# Editing a minibinder against ribosomal protein S15

The binder covered a mostly helical face of 30S ribosomal protein S15 from Candidatus Nanopusillus sp. In the middle of this face lay a patch of leucine, isoleucine and aromatic side chains, bordered by arginines, lysines and a pair of acidic residues.

Target sequence: MEEVQKQVNPEEVKQIILDLWKKGYTKSDIGRILKEEYNIYDIRDVLGKKLSMVLEELGVKEDIPEDLLFLFRKAFRIMKHLERNKHDPHAKKALERVESQIKILIRYYIRKKKLPSNFRYSRGIVKIYGST

Starting minibinder, 77 residues: GLEEAEEFFVALLKSAGFTDEEVEEFLREARQALEEFIELMRKYGDDGDYFRYEIEEFYFLIMDEMLEEFLERRRRQ

Computed backbone of the complex, before any changes:
Amino acid sequence: MEEVQKQVNPEEVKQIILDLWKKGYTKSDIGRILKEEYNIYDIRDVLGKKLSMVLEELGVKEDIPEDLLFLFRKAFRIMKHLERNKHDPHAKKALERVESQIKILIRYYIRKKKLPSNFRYSRGIVKIYGST
Amino acid sequence: GLEEAEEFFVALLKSAGFTDEEVEEFLREARQALEEFIELMRKYGDDGDYFRYEIEEFYFLIMDEMLEEFLERRRRQ
């Protein structure tokens, strides 16, 4: 059974990926969309490389890893809640927990050379990345 | 693997005067944090298979970061 694979042009797949990225979809979302709407279960079968490498070839630069970005966005939401609700001990504990998770991921990604060695956590960085 | 990383931190905490109950609390928190990161990496991690080969290194990082907070709790008491 080869009918599905003949309908998948590598250049068309690259353009779909780029278009979705430009719309603000994450790599996880793009992978899900390719699977659900385009029947591409493994882009390596079509393009011979991982999604992260395909994005790099298309000139897309990821500023920070997606899981770290998720944590920055989570911390930002808690910080905004605390600005409106200054006395919320549960939210303070939640923010401390997320900040701990962020610090751990930063140390990990510095070791993996996905973040520069001088990358440091600050609440300013949370406001920059987490407001997007 | 994971037990060896735990043994290191258990010995360190006991040498610093923490009780068996405090050490058990530390380990419970570390294990829960690891489970939360596993779920996060499964959902959002790049190339999900490589994380499995690095889980012991990652667990060590979790416990190392938690150690400072755990020592600070004792200072505040």

Binder helix 2 lay across target D67, F70, L71 and Q101, while helix 3 ran past target I104, R107 and Y108. All structures and binding effects described here were computed, and none was measured. Each mutant was made from the working design, meaning the best design up to that point, and compared with it. Edits always refer to binder residues.

## 1. E54G and F58Y

Binder E54, in the loop before helix 3, formed a hydrogen bond with target Y108 and a salt bridge with K112. Binder F58, on helix 3, rested against target I104, L105 and Y108. Replacing both was predicted to diminish binding, so the starting design stayed. The mutant could not be placed reliably on the target. Glycine cannot form the salt bridge and tyrosine adds a polar group, so either edit could have been responsible.

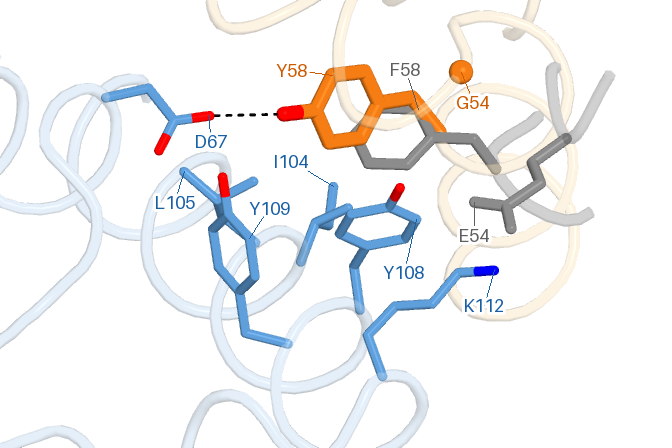
Binder edits E54G and F58Y, with old side chains in gray, new ones in orange, and target residues including I104, L105, Y108 and K112 in blue. Dashes in these pictures mark polar contacts in a single prediction; some don't hold up in repeat predictions, and the text doesn't count them.

## 2. A33F and E68D

Neither binder A33 on helix 2 nor E68 on helix 3 had a lasting contact with the target. The pair of edits was predicted to boost binding and entered the working design. The new F33 ring lay against target R97, S100 and Q101, while binder D68 had no regular partner. Covering surface beyond alanine's reach was the likelier cause, though the edits were not tested separately.

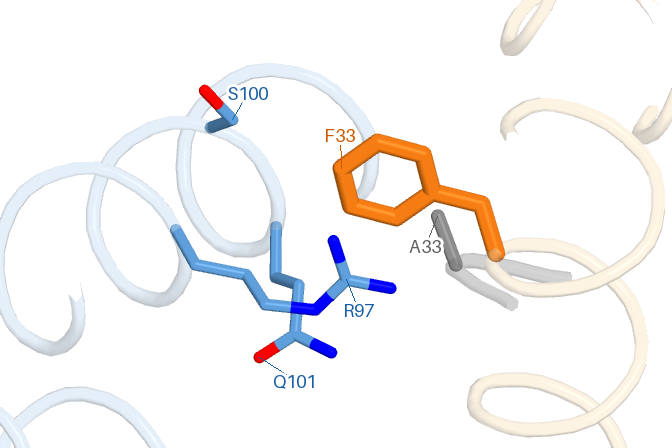
Binder edit A33F beside target R97, S100 and Q101.

## 3. E65Y

On helix 3, binder E65 touched target I104 and paired with the charge of R107. Tyrosine here was predicted to boost binding greatly, and it was kept. It contacted target S100, K103, I104 and R107 and made a hydrogen bond to S100. Meanwhile, binder D68 took up a salt bridge with target R107. The design probably benefited from gaining a broad aromatic contact while still offering that arginine an acidic partner.

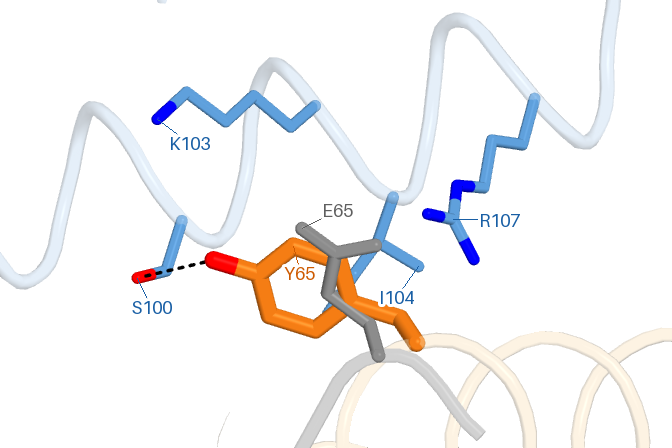
Binder edit E65Y with target S100, K103, I104 and R107.

## 4. F33D and E54L

Binder F33 now covered target R97, S100, Q101 and I104, and binder E54 still engaged target Y108 and K112. This mutant was predicted to diminish binding sharply and was discarded. No trustworthy bound arrangement emerged. Aspartate is short and costly to strip of water, and leucine cannot pair with a lysine's charge, so both edits may have contributed.

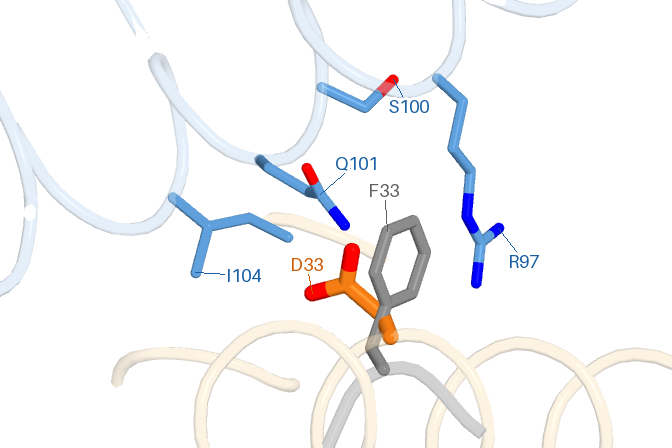
Binder edit F33D, overlaid on the earlier design's pose, near target R97, S100, Q101 and I104.

## 5. F58Y

This time binder F58, which sat against target L105 and Y108, was edited alone. The added hydroxyl was predicted to diminish binding severely, and phenylalanine stayed. The complex was too uncertain for its contacts to be read. A plausible explanation is that this nonpolar site offered the hydroxyl neither room nor a hydrogen-bond partner.

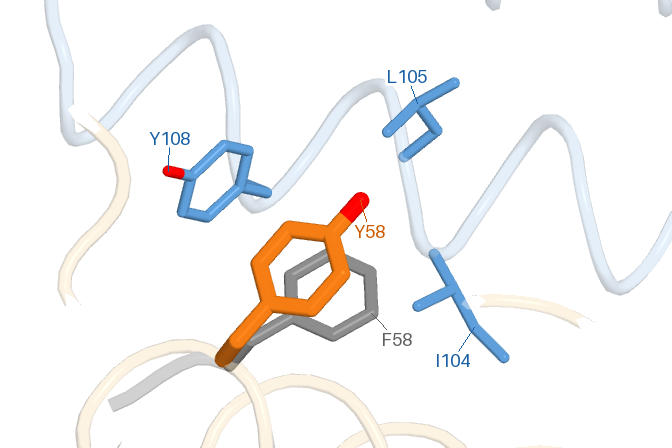
Binder edit F58Y, superimposed on the earlier pose, with target I104, L105 and Y108.

## 6. F37V

From helix 2, binder F37 reached target Q101, I104 and L105. Predicted binding was greatly diminished with valine, and the edit was dropped. The binder had no well-defined position on the target. Valine was probably too short to reach the patch, and its branching next to the backbone also suits helices poorly.

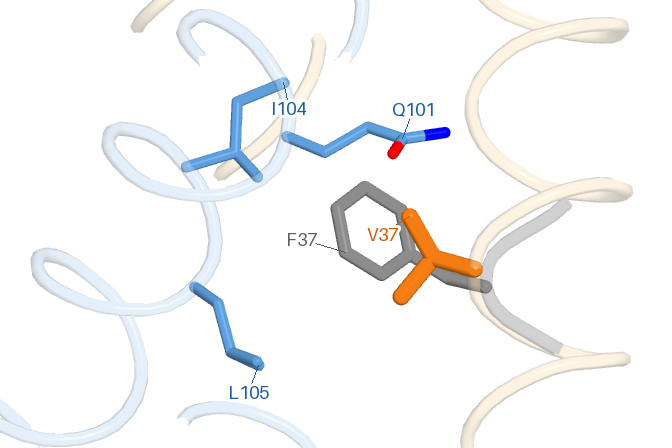
Binder edit F37V, placed in the earlier pose, facing target Q101, I104 and L105.

## 7. F33W and E57Q

The ring of binder F33 met target R97, S100, Q101 and I104, while binder E57 on helix 3 formed a salt bridge with target K112. Together the edits were predicted to diminish binding by a wide margin, and neither was retained. Without a dependable model of the complex, the cause stayed open. Tryptophan may have been too bulky, the lost charge may have mattered, or both.

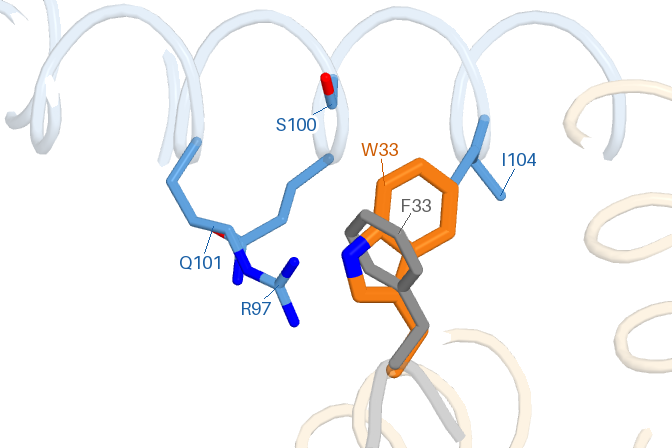
Binder edit F33W, overlaid on the earlier pose, beside target R97, S100, Q101 and I104.

## 8. E36Q

Binder E36, on helix 2, made a salt bridge to target R97 and a hydrogen bond to Q101. Exchanging its acid for an amide was predicted to diminish binding steeply, so glutamate remained. No convincing binding mode was found. Because glutamine is nearly the same size and shape, the negative charge was probably what mattered.

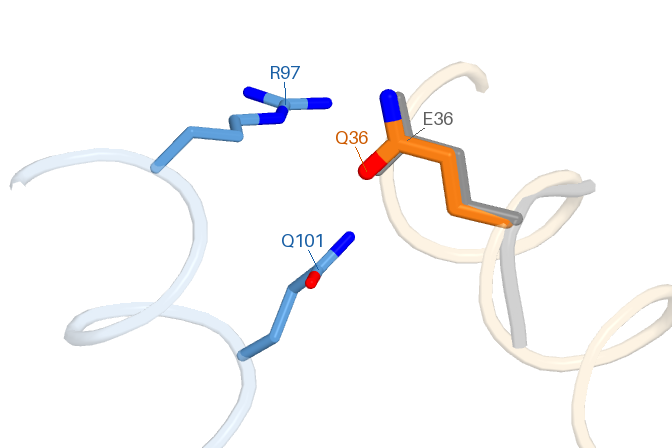
Binder edit E36Q, set on the earlier pose, with target R97 and Q101.

## 9. Y44R

Near the end of helix 2, binder Y44 leaned on target D67 and F70. Arginine was predicted to diminish binding greatly and was rejected. It formed a salt bridge with target D67 but gave up the contact with F70. An ion pair competing with water apparently could not replace a ring lying against nonpolar surface.

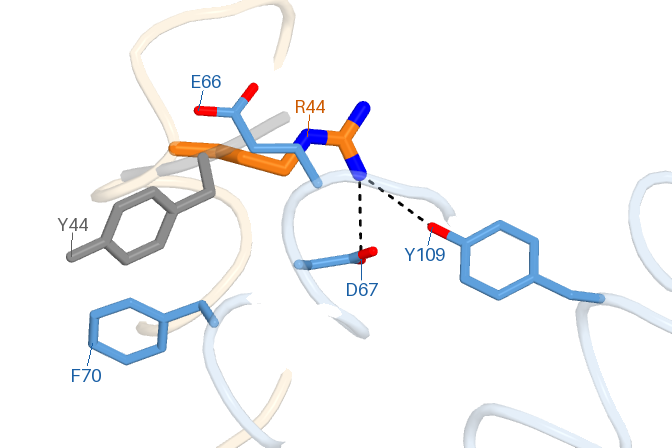
Binder edit Y44R among target E66, D67, F70 and Y109.

## 10. E36I and L40I

Binder E36 held target R97 and Q101, and one helical turn away, binder L40 nestled against target D67, F70 and L71. With isoleucine at both positions, predicted binding was much diminished, and the working design stood. The mutant's placement was unreliable. Losing the charge at position 36 could have sufficed, as in mutant 8, so little could be learned about L40I.

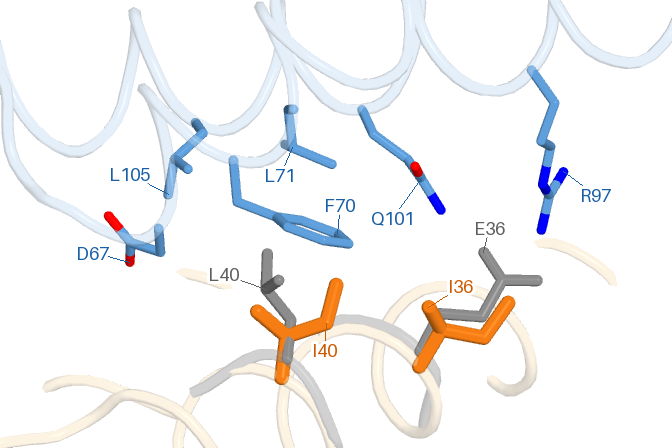
Binder edits E36I and L40I, mapped onto the earlier pose, near target D67, F70, L71, R97 and Q101.

## 11. F37Y

This edit added a hydroxyl to binder F37, the ring facing target Q101, I104 and L105. It was predicted to diminish binding heavily and was not kept. No credible complex was obtained. Taken with mutant 6, the result suggested that the site needed enough reach but could not accommodate a longer, polar tip.

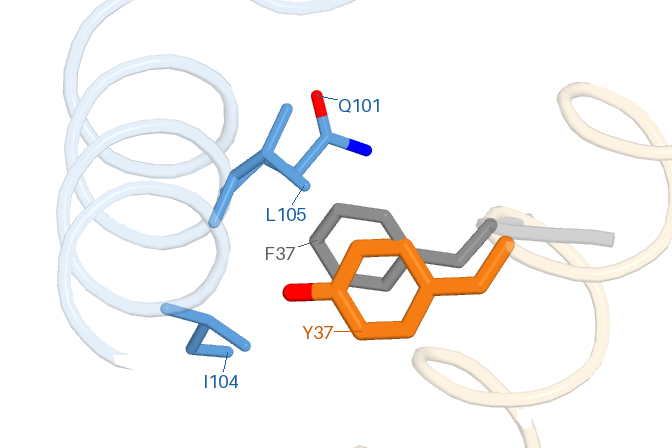
Binder edit F37Y, superimposed on the earlier pose, with target Q101, I104 and L105.

## 12. F60Q

Binder F60, on helix 3, made no consistent contact with the target. Glutamine was predicted to boost binding and joined the working design. It did not engage the target either, and a salt bridge between binder D64 and target R107 disappeared. The contacts did not explain the gain.

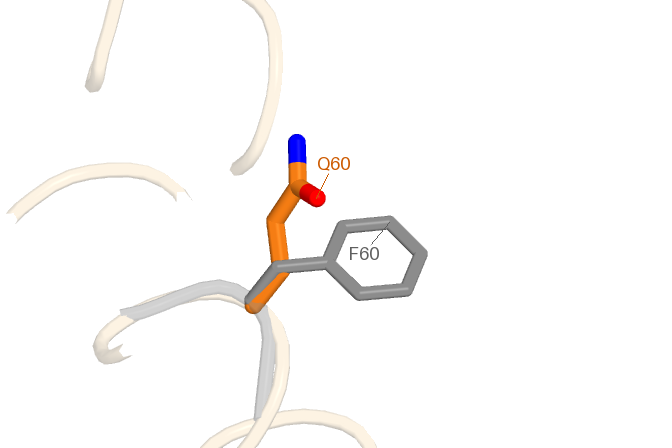
Binder edit F60Q, with the old binder overlaid on the new pose and no target residue near enough to draw.

## 13. F37L and Y44F

Binder F37 contacted target Q101, I104 and L105, and binder Y44 lay over target E66, D67 and F70. The two edits were predicted to boost binding, and both were carried forward. Each new side chain kept the same partners. Elsewhere, binder M41 came against target Y108, and binder E54 lost its close packing with target K112.

Leucine reaches farther than valine and lacks tyrosine's hydroxyl, which may explain why position 37 accepted it. At position 44 the ring alone seemed sufficient. Neither edit could be credited separately.

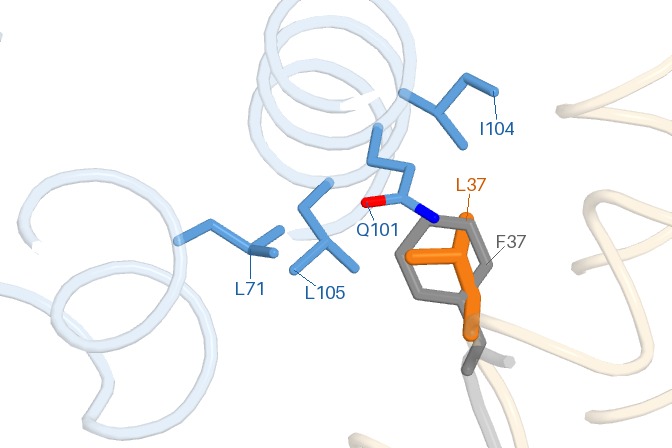
Binder edit F37L with target L71, Q101, I104 and L105.

## 14. L61V and I62A

On helix 3, binder L61 spanned target I104, R107, Y108 and R111, and binder I62 touched target I104. Shortening both was predicted to diminish binding strongly, and the mutant was set aside. Binder V61 retained only target R107 and Y108, while A62 still met target I104. Binder M41 gained a contact with target L105, but binder E29 lost a salt bridge to target R97, and binder Y65 lost its hydrogen bond to target S100. Thinning the nonpolar cover around target I104 from two positions probably loosened the interface.

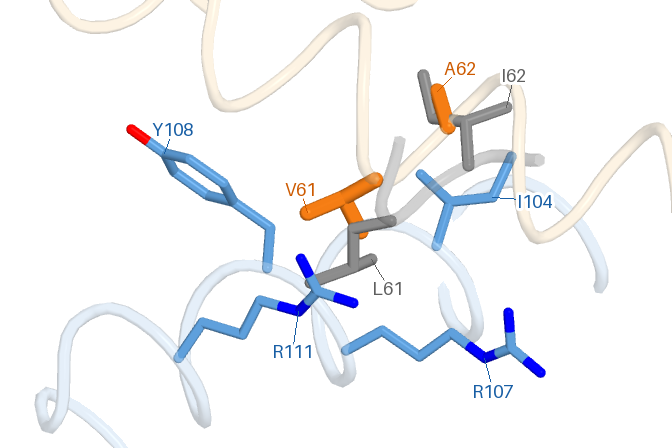
Binder edits L61V and I62A opposite target I104, R107, Y108 and R111.

## 15. E36Y and D47Q

Binder E36 was still paired with target R97 and Q101, whereas binder D47, in the loop, had no stable partner at this stage. Predicted binding was sharply diminished, so both edits were discarded. The new tyrosine touched target L71 and Q101, and Q47 remained unengaged. Both binder salt bridges to target R97, from positions 29 and 36, were gone, and binder L61 lost touch with target I104 and R111. The pattern again pointed to a need for charge at position 36, although D47Q could not be excluded.

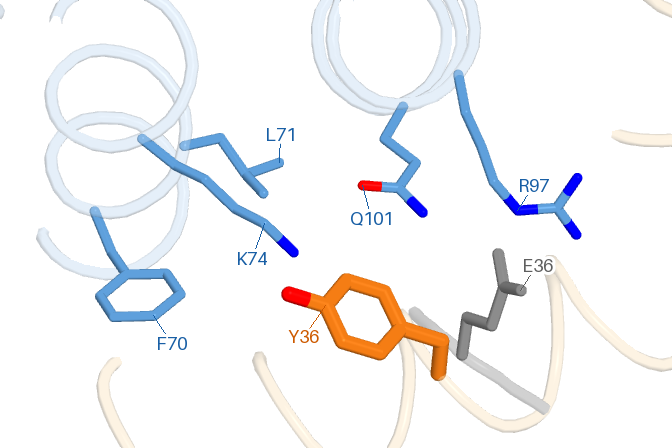
Binder edit E36Y near target F70, L71, K74, R97 and Q101.

## 16. M41Q and L61V

Binder M41, on helix 2, touched target Y108, and binder L61 contacted target I104, R107, Y108 and R111. This combination was predicted to boost binding and became the working design. Q41 only grazed target D67 and Y109, and V61 kept all the leucine's partners except target I104.

In the loop, binder Y53 gained a hydrogen bond to target D67 and settled against L105 and Y108. Replacing methionine may have made room for it, though neither edit was isolated. Since valine was tolerated here, the loss in mutant 14 probably came from I62A or from that particular pairing.

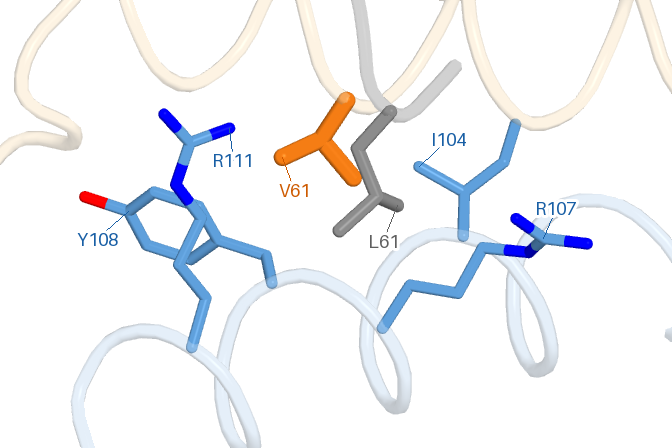
Binder edit L61V with target I104, R107, Y108 and R111.

## 17. E54K

Binder E54 made a backbone hydrogen bond to target Y108 and a salt bridge to K112. Reversing its charge was predicted to diminish binding, and glutamate was retained. The new lysine sat close to target K112, the binder shifted, and binder Y53 lost its hold on target D67, L105 and Y108. Repulsion between the two lysines likely displaced the loop.

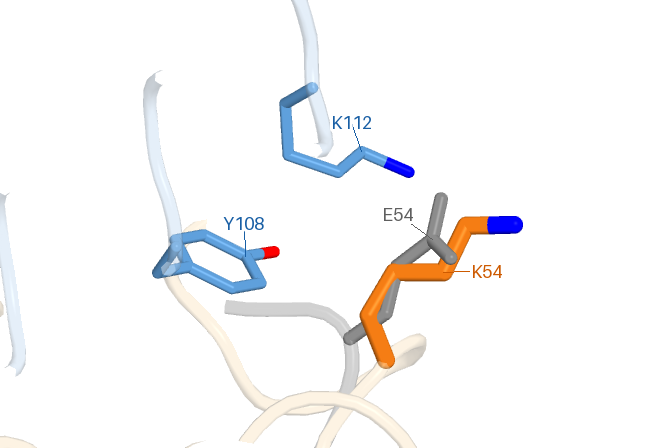
Binder edit E54K beside target Y108 and K112.

## 18. L37V

Binder L37 fitted against target Q101, I104 and L105. Valine was predicted to diminish binding, so leucine stayed. The shorter side chain merely brushed target L105. Although binder Q41 gained contact with target D67, binder Y53 came away from target D67, L105 and Y108. As in mutant 6, valine seemed to lack the necessary reach.

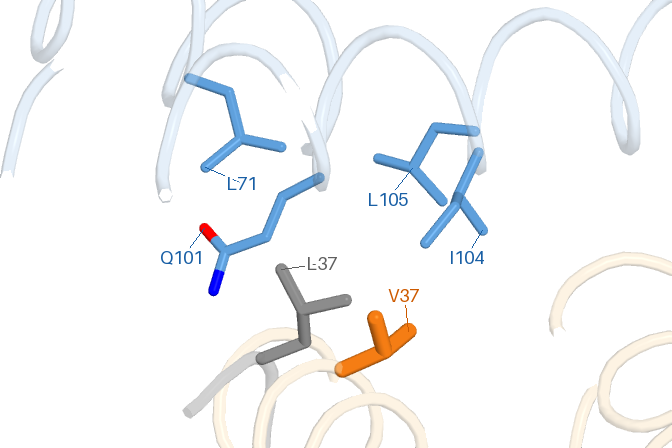
Binder edit L37V facing target L71, Q101, I104 and L105.

## What this target wants from a binder

Mutant 16 was the best design overall. It carried A33F, F37L, M41Q, Y44F, F60Q, L61V, E65Y and E68D, which together were predicted to boost binding greatly over the start, and its interface was modelled with confidence.

Final sequence: GLEEAEEFFVALLKSAGFTDEEVEEFLREARQFLEELIELQRKFGDDGDYFRYEIEEFYQVIMDYMLDEFLERRRRQ

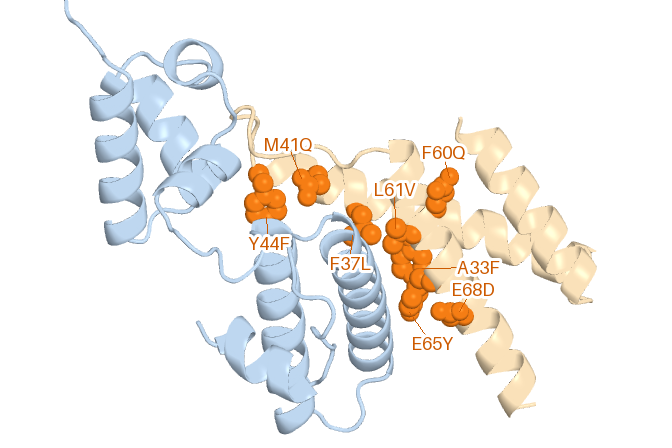
The final complex, with the target in pale blue, the binder in pale orange and side chains that differ from the start as orange spheres.

The predictions favored closely fitted nonpolar side chains over target I104, L105 and Y108: leucine or phenylalanine at binder position 37, phenylalanine at 58 and probably isoleucine at 62, supported by V61 and Y53. Binder L40 and an aromatic ring at 44 covered the area around target F70. Near target S100, the preferred designs had phenylalanine at 33 and tyrosine at 65, the latter giving the clearest gain from a single edit.

Around the edge, the predictions favored acids facing the target's basic residues. Binder E29 and E36 met target R97, binder E54 and E57 met target K112, and binder D68 met target R107. Single edits supported the charges at 36 and 54 most directly.

The predictions disfavored tyrosine at binder position 37 or 58, valine at 37, a neutral residue at 36, a positive one at 44 or 54, and shortening 61 and 62 together. Aspartate and tryptophan at 33 also fared poorly, though each was tried only alongside another edit.